The target is a bacterial Major tropism determinant N-terminal domain-containing protein: MSEIKIRRRSRDLPITLSTATASATTIRMEDFAGGVVELGTMSTNATSLQMWGASTDTGPYRRVYKTDGSVADITLAPSTTDGRIYALPDEVFALQFLRVVSATTNSTGTVGIVTLKS

The starting binder is a nanobody (VHH): QVQLVESGGGSVQAGGSLRLSCAASGTLSGILQYGWFRQAPGKEREGVAALTFVDGKTYYADSVKGRFTVSLDNAKNTVYLQMNSLKPEDTALYYCAAIQYLRSPETGSRLQYYWGQGTQVTVSA

Backbone model:
Amino acid sequence: MSEIKIRRRSRDLPITLSTATASATTIRMEDFAGGVVELGTMSTNATSLQMWGASTDTGPYRRVYKTDGSVADITLAPSTTDGRIYALPDEVFALQFLRVVSATTNSTGTVGIVTLKS
Amino acid sequence: QVQLVESGGGSVQAGGSLRLSCAASGTLSGILQYGWFRQAPGKEREGVAALTFVDGKTYYADSVKGRFTVSLDNAKNTVYLQMNSLKPEDTALYYCAAIQYLRSPETGSRLQYYWGQGTQVTVSA
């Protein structure tokens, strides 16, 4: 009986938050089933992150919704002293491409890391 | 390790200008962002300006747009904040900050945060 080795892959991607989908970092989601985003301390009053998905890297990008009809946003708990880690919504892992967009202008320029796991 | 040392603070009358400097030293590979923050007495620390290497852009708080400019001298590893048309509301302790992306098989990926000691800016009416 042959043994199948399953390799769990990880991808780390630095991002910068923006309020505009066109300027947001494109995140390739292929082959990943879970992930988190860490946001740096530069985010002072952000309320939520919006998830935008596309089938190609240039778009068009569309807002991701849950099956109950509400948006698949991340609710933020901002910190001025430490970074924070948030789980990515389950709904984004069927996408080919993701862009993460801040709901508020005061978080524009916040850097973070998206970490994806297969 | 990154060390950040600010200078250039002082007192100035409204309408005046100051240039803050932030000399960065140590192991500077992996820095994603240099930023300027300020904190006035009794208020939360707030972001003022940032220069990010992730997208190569600069970012400003709405209250300082058009008046403040962040820049980097790569040869000196020094970040500047040029502050023009200063207002009494700009009075605060100004901090330089850096975020460094560290990646290691042993520790994984993480962000490391560095802060300077702060330099006081006082703007009188």

The site spans target strand residues D12, P14–T16, E38, L39 and V111–I113, and loops around T41, T81 and G109. Initially, binder Q33 and T52 hydrogen-bond to the target's G109 backbone and T16, respectively, while CDR3 lies against target D12, E38 and I113.

Numbering is sequential along each chain. Mutations are always in the binder, and each variant is compared with the parent, the best design so far. All structures and effects described here are computed predictions of the interface, not measurements.

## Variant 1

G35R + R110Y ranks worse. Binder position 35 in CDR1 goes from no stable contact to brushing target T41, G109 and T110, while position 110 still only grazes target I113. Binder Y113 loses its hydrogen bond to target E38, which may contribute.

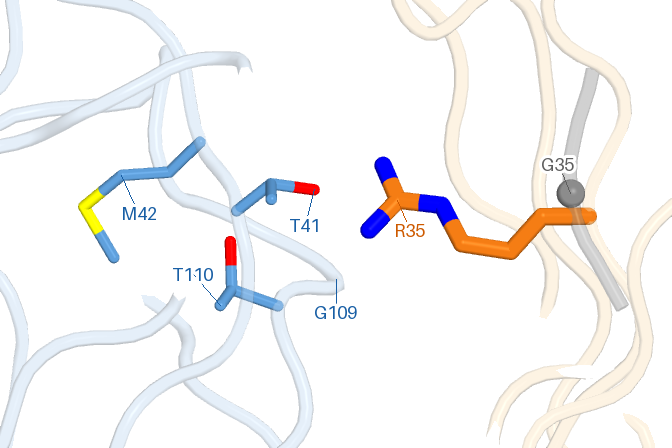
G35R near target T41, G109 and T110, with the old side chain gray, the new orange and target residues blue. In every panel, a dashed line is a polar contact in that particular model; only those that persist from model to model count as bonds in the text.

## Variant 2

K57H + L111R is predicted to be very harmful, and the complex cannot be modelled reliably. Binder K57 has no lasting contact to lose, but L111 in CDR3 rests against target E38, G112 and I113. A long, charged arginine may fit poorly there.

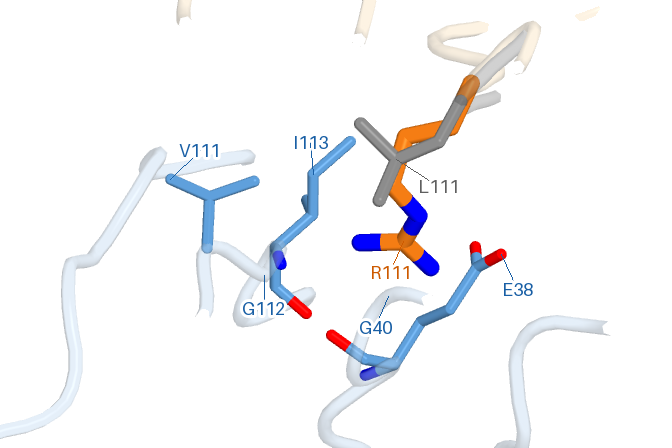
L111R, overlaid on the parent's pose, beside target E38, G112 and I113.

## Variant 3

I99Q + L111G is predicted to be harmless, and the parent stays. Binder Q99 keeps isoleucine's contact with target V111, while G111 gives up most of leucine's packing. A new hydrogen bond from binder Y101 to target D12 may compensate.

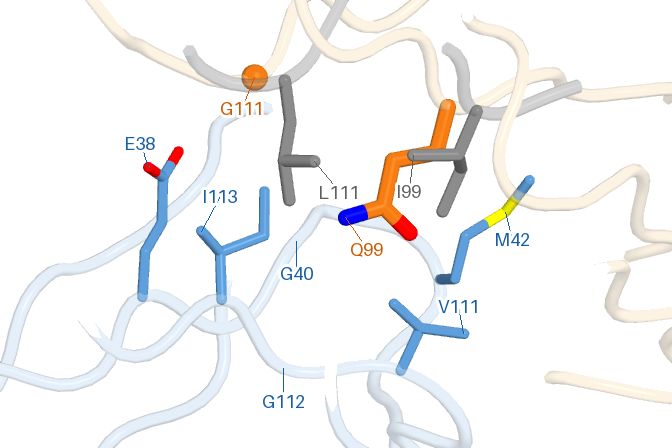
L111G and I99Q near target E38, V111 and I113.

## Variant 4

Q33F + D55H ranks far worse, with no dependable placement. In the parent, Q33 hydrogen-bonds to the target's G109 backbone, which phenylalanine's side chain cannot do. D55 in CDR2 touches target T16, so either change could matter.

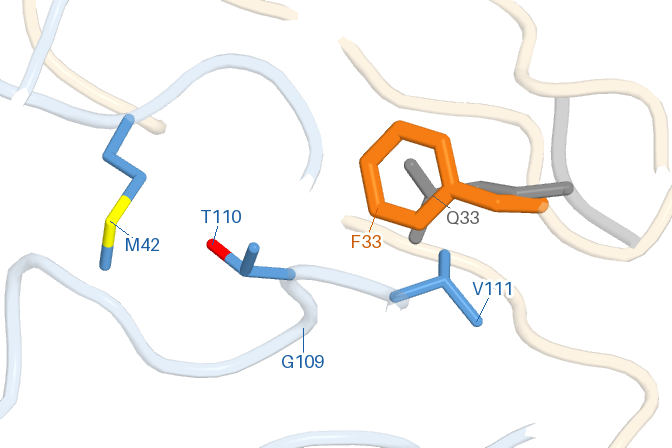
Q33F beside target G109 and V111.

## Variant 5

L32I + D55Q is predicted to diminish binding sharply, leaving the pose uncertain. The parent's L32 meets target P14, and D55 meets target T16. Even isoleucine branches differently from leucine, though the second failure involving D55 also casts suspicion on that position.

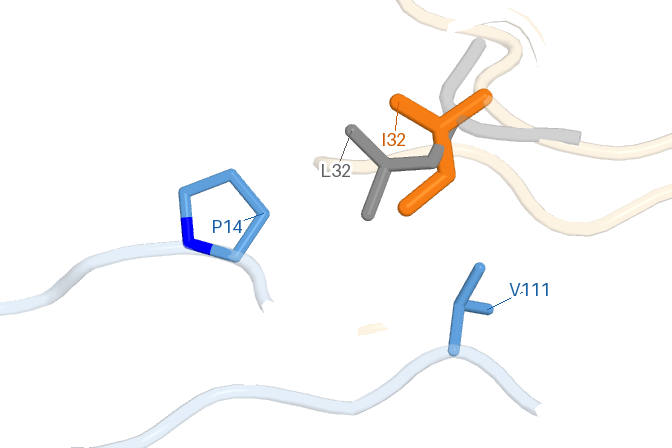
L32I near target P14 and V111.

## Variant 6

Q33R + T52N is predicted to boost binding, and becomes the parent. Binder R33 exchanges glutamine's bond to the target G109 backbone for hydrogen bonds to target T41, including its backbone, and the T108 backbone. Binder N52 keeps threonine's bond to target T16 and takes over the G109 backbone, while D55 also bonds to T16.

The mutations appear complementary: arginine reaches farther across the loops, and asparagine satisfies the backbone it leaves behind.

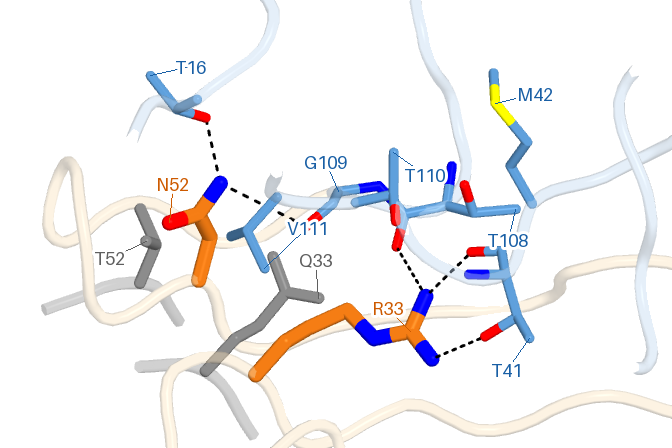
Q33R and T52N among target T16, T41, T108 and G109.

## Variant 7

Y59L + Y113K ranks far worse and yields no trustworthy pose. The parent's Y59 lies against target G109, and its Y113 hydrogen-bonds to target E38 while covering G40, T41 and G83. Both rings disappear, so their effects cannot be separated.

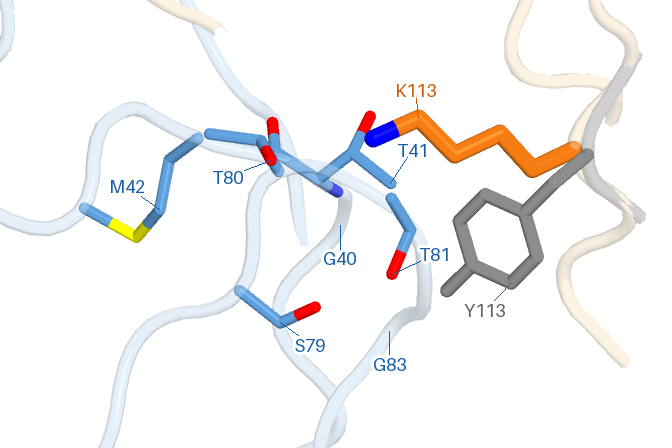
Y113K, overlaid on the parent's pose, near target G40, T41 and G83.

## Variant 8

Y59E + L111W is predicted to be strongly harmful, with the binder's position unresolved. Glutamate puts a charge where tyrosine covers target G109, and tryptophan may crowd leucine's place beside target E38, G112 and I113.

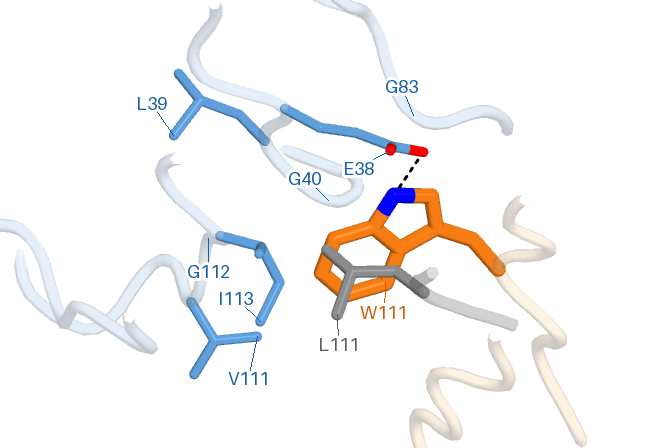
L111W beside target E38, G112 and I113.

## Variant 9

R33Q + N52S ranks worse. Binder Q33 returns to the target's G109 backbone, abandoning arginine's bonds to T41 and T108. S52 holds target T16 but no longer bonds to G109. This supports the value of the R33/N52 pair without isolating either member.

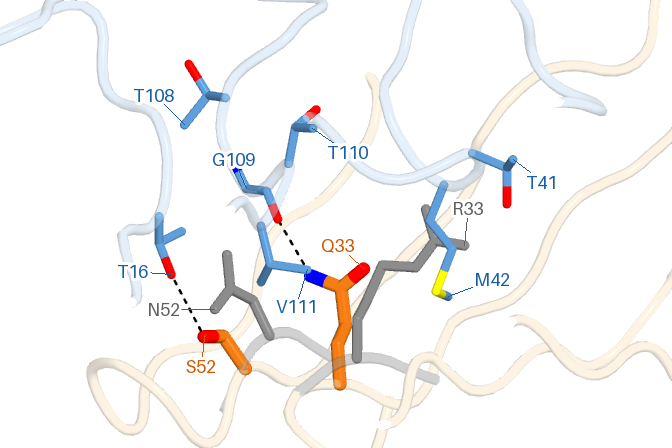
R33Q and N52S among target T16, T41, T108 and G109.

## Variant 10

A50V + N52M is predicted to diminish binding greatly, and no clear pose emerges. Methionine cannot reproduce asparagine's hydrogen bonds to target T16 and G109. Valine adds bulk in CDR2 where alanine just skims target T108 and G109.

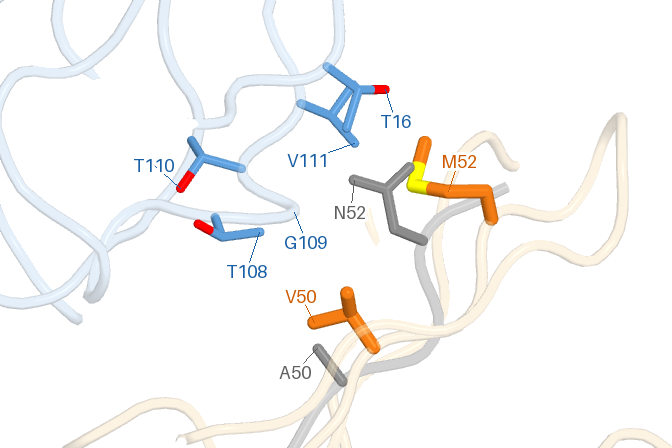
N52M and A50V near target T16, T108 and G109.

## Variant 11

Y101R + Y113L ranks far worse, without a credible model of the complex. Arginine brings charge to the hydrophobic target P14 and I113, where binder Y101 sits. Leucine removes binder Y113's ring and the hydroxyl that bonds to target E38.

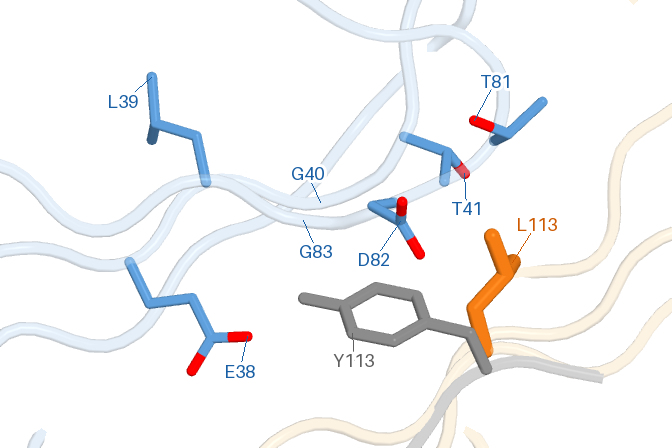
Y113L, overlaid on the parent's pose, near target E38, G40 and T41.

## Variant 12

Y101I + Y113T is predicted to be helpful, and both mutations carry forward. Binder I101 keeps hydrophobic contact with target I113 but leaves P14. Binder T113 only brushes target T41 and T81, and the hydrogen bond to E38 now comes from the binder's L111 backbone.

Smaller side chains may let CDR3 settle closer. Evidently, neither tyrosine is indispensable.

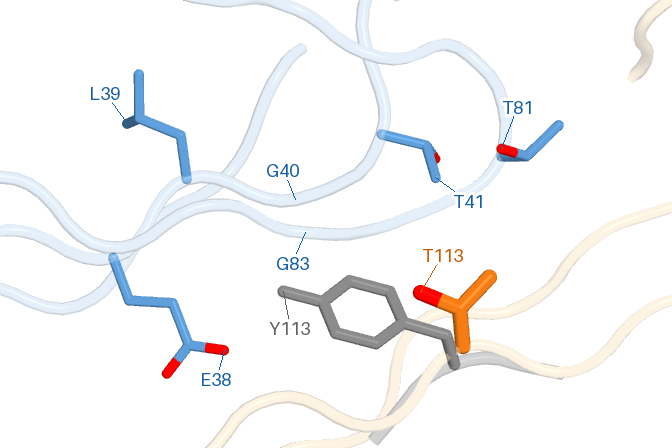
Y113T near target E38, T41 and T81.

## Variant 13

R33N + Y59H ranks worse. The shorter N33 still touches target V111 but loses arginine's hydrogen bonds to T41 and T108, a likely cost. Binder H59 stays against target G109, trading N106 for T108.

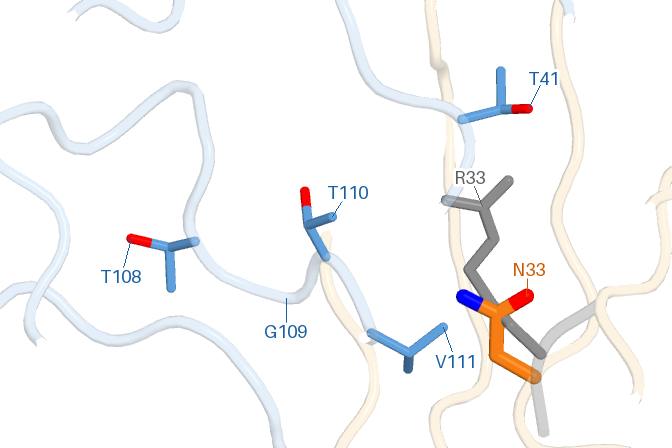
R33N near target T41, T108 and V111.

## Variant 14

A50L + T113R is predicted to be very harmful. Binder R113 gains a salt bridge to target D82, and L50 presses on target G109. However, binder R33 loses its bonds to the target T41 and T108 backbones, suggesting that added bulk disturbs more valuable contacts.

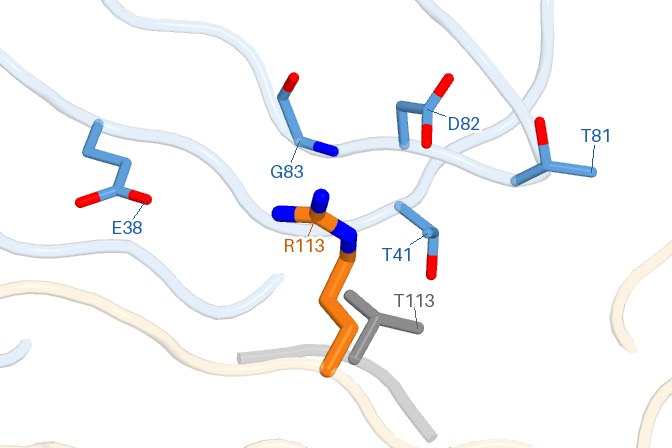
T113R near target T81 and D82.

## Variant 15

R110L + L111H ranks far worse, and its docking is uncertain. The parent's R110 only grazes target E38 and I113, whereas L111 nestles against both and G112. Histidine's polar ring may suit that spot poorly.

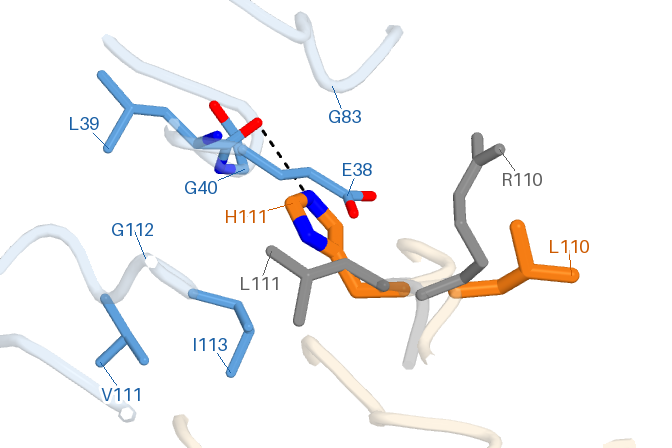
L111H and R110L near target E38, G112 and I113.

## Variant 16

A50Y + L111F is predicted to diminish binding substantially. Binder F111 keeps the backbone bond to target E38 and spreads onto L39, G40 and V111. Y50 bonds to the target's T108 backbone, while binder R33 loses that bond and V54 leaves target T16. The larger residues seem to gain contacts at the expense of established ones.

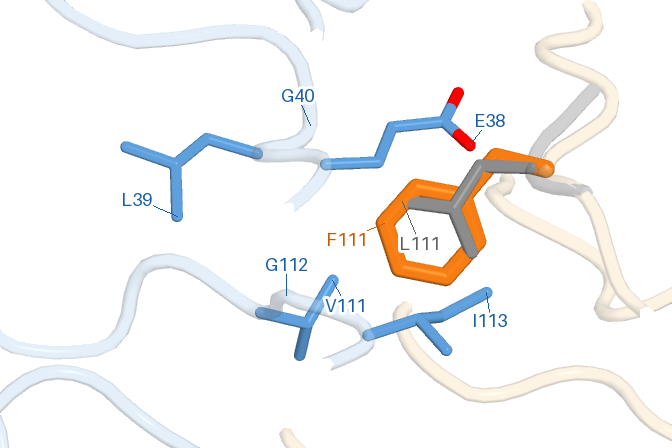
L111F against target E38–G40 and V111–I113.

## Variant 17

L32V + L111Y ranks far worse, with no reliable binding geometry. Valine shortens the binder side chain now touching target V111, and tyrosine puts another ring where leucine meets target E38, G112 and I113. Either could spoil the fit.

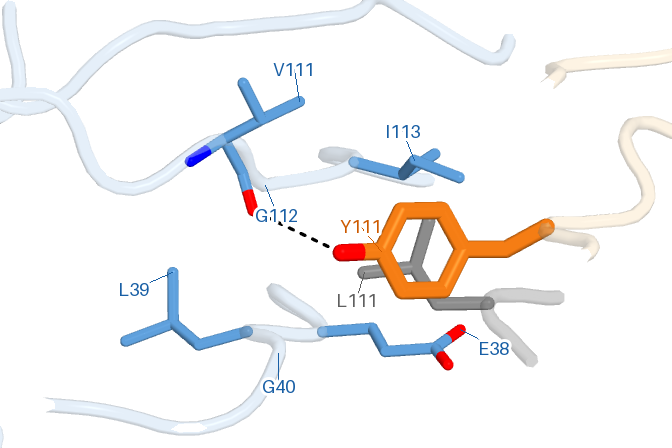
L111Y beside target E38, G112 and I113.

## What the target wants

The best design is variant 12, carrying Q33R + T52N + Y101I + Y113T. It ranks far better than the start and has a confidently predicted interface: QVQLVESGGGSVQAGGSLRLSCAASGTLSGILRYGWFRQAPGKEREGVAALNFVDGKTYYADSVKGRFTVSLDNAKNTVYLQMNSLKPEDTALYYCAAIQILRSPETGSRLQTYWGQGTQVTVSA

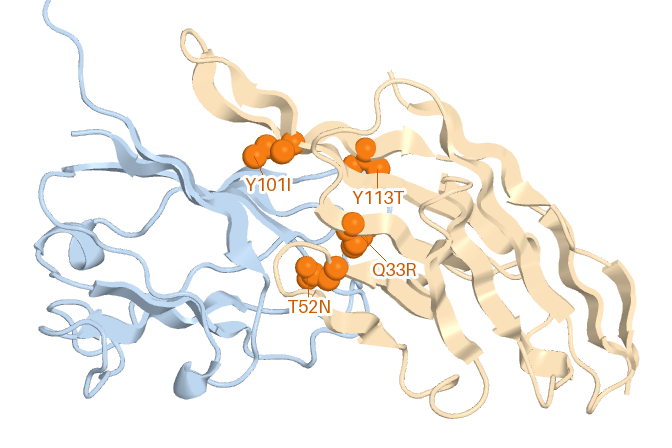
The final complex, with the target pale blue, the binder pale orange and side chains changed from the start as orange spheres.

The predictions favor hydrogen bonding to the target's T16, T41, T108 and G109, supplied by a long donor, R33, and a compact amide, N52. They also favor moderate hydrophobic side chains along the strands: binder L32, V54 and I99 meet target V111, while binder I101 and L111 meet target I113. At the edge, binder R103 forms a salt bridge with target D12, and framework R45 and W115 contact target T81.

Because mutations come in pairs, the cautions are inferences. The predictions favor keeping binder A50 small, retaining L32, D55 and Y59, and choosing threonine at binder 113 over lysine, leucine or arginine. At binder 111, glycine is tolerated alongside I99Q, but every variant with arginine or a ring ranks far worse. Avoid bulk that adds contacts while disrupting the hydrogen bonds around R33.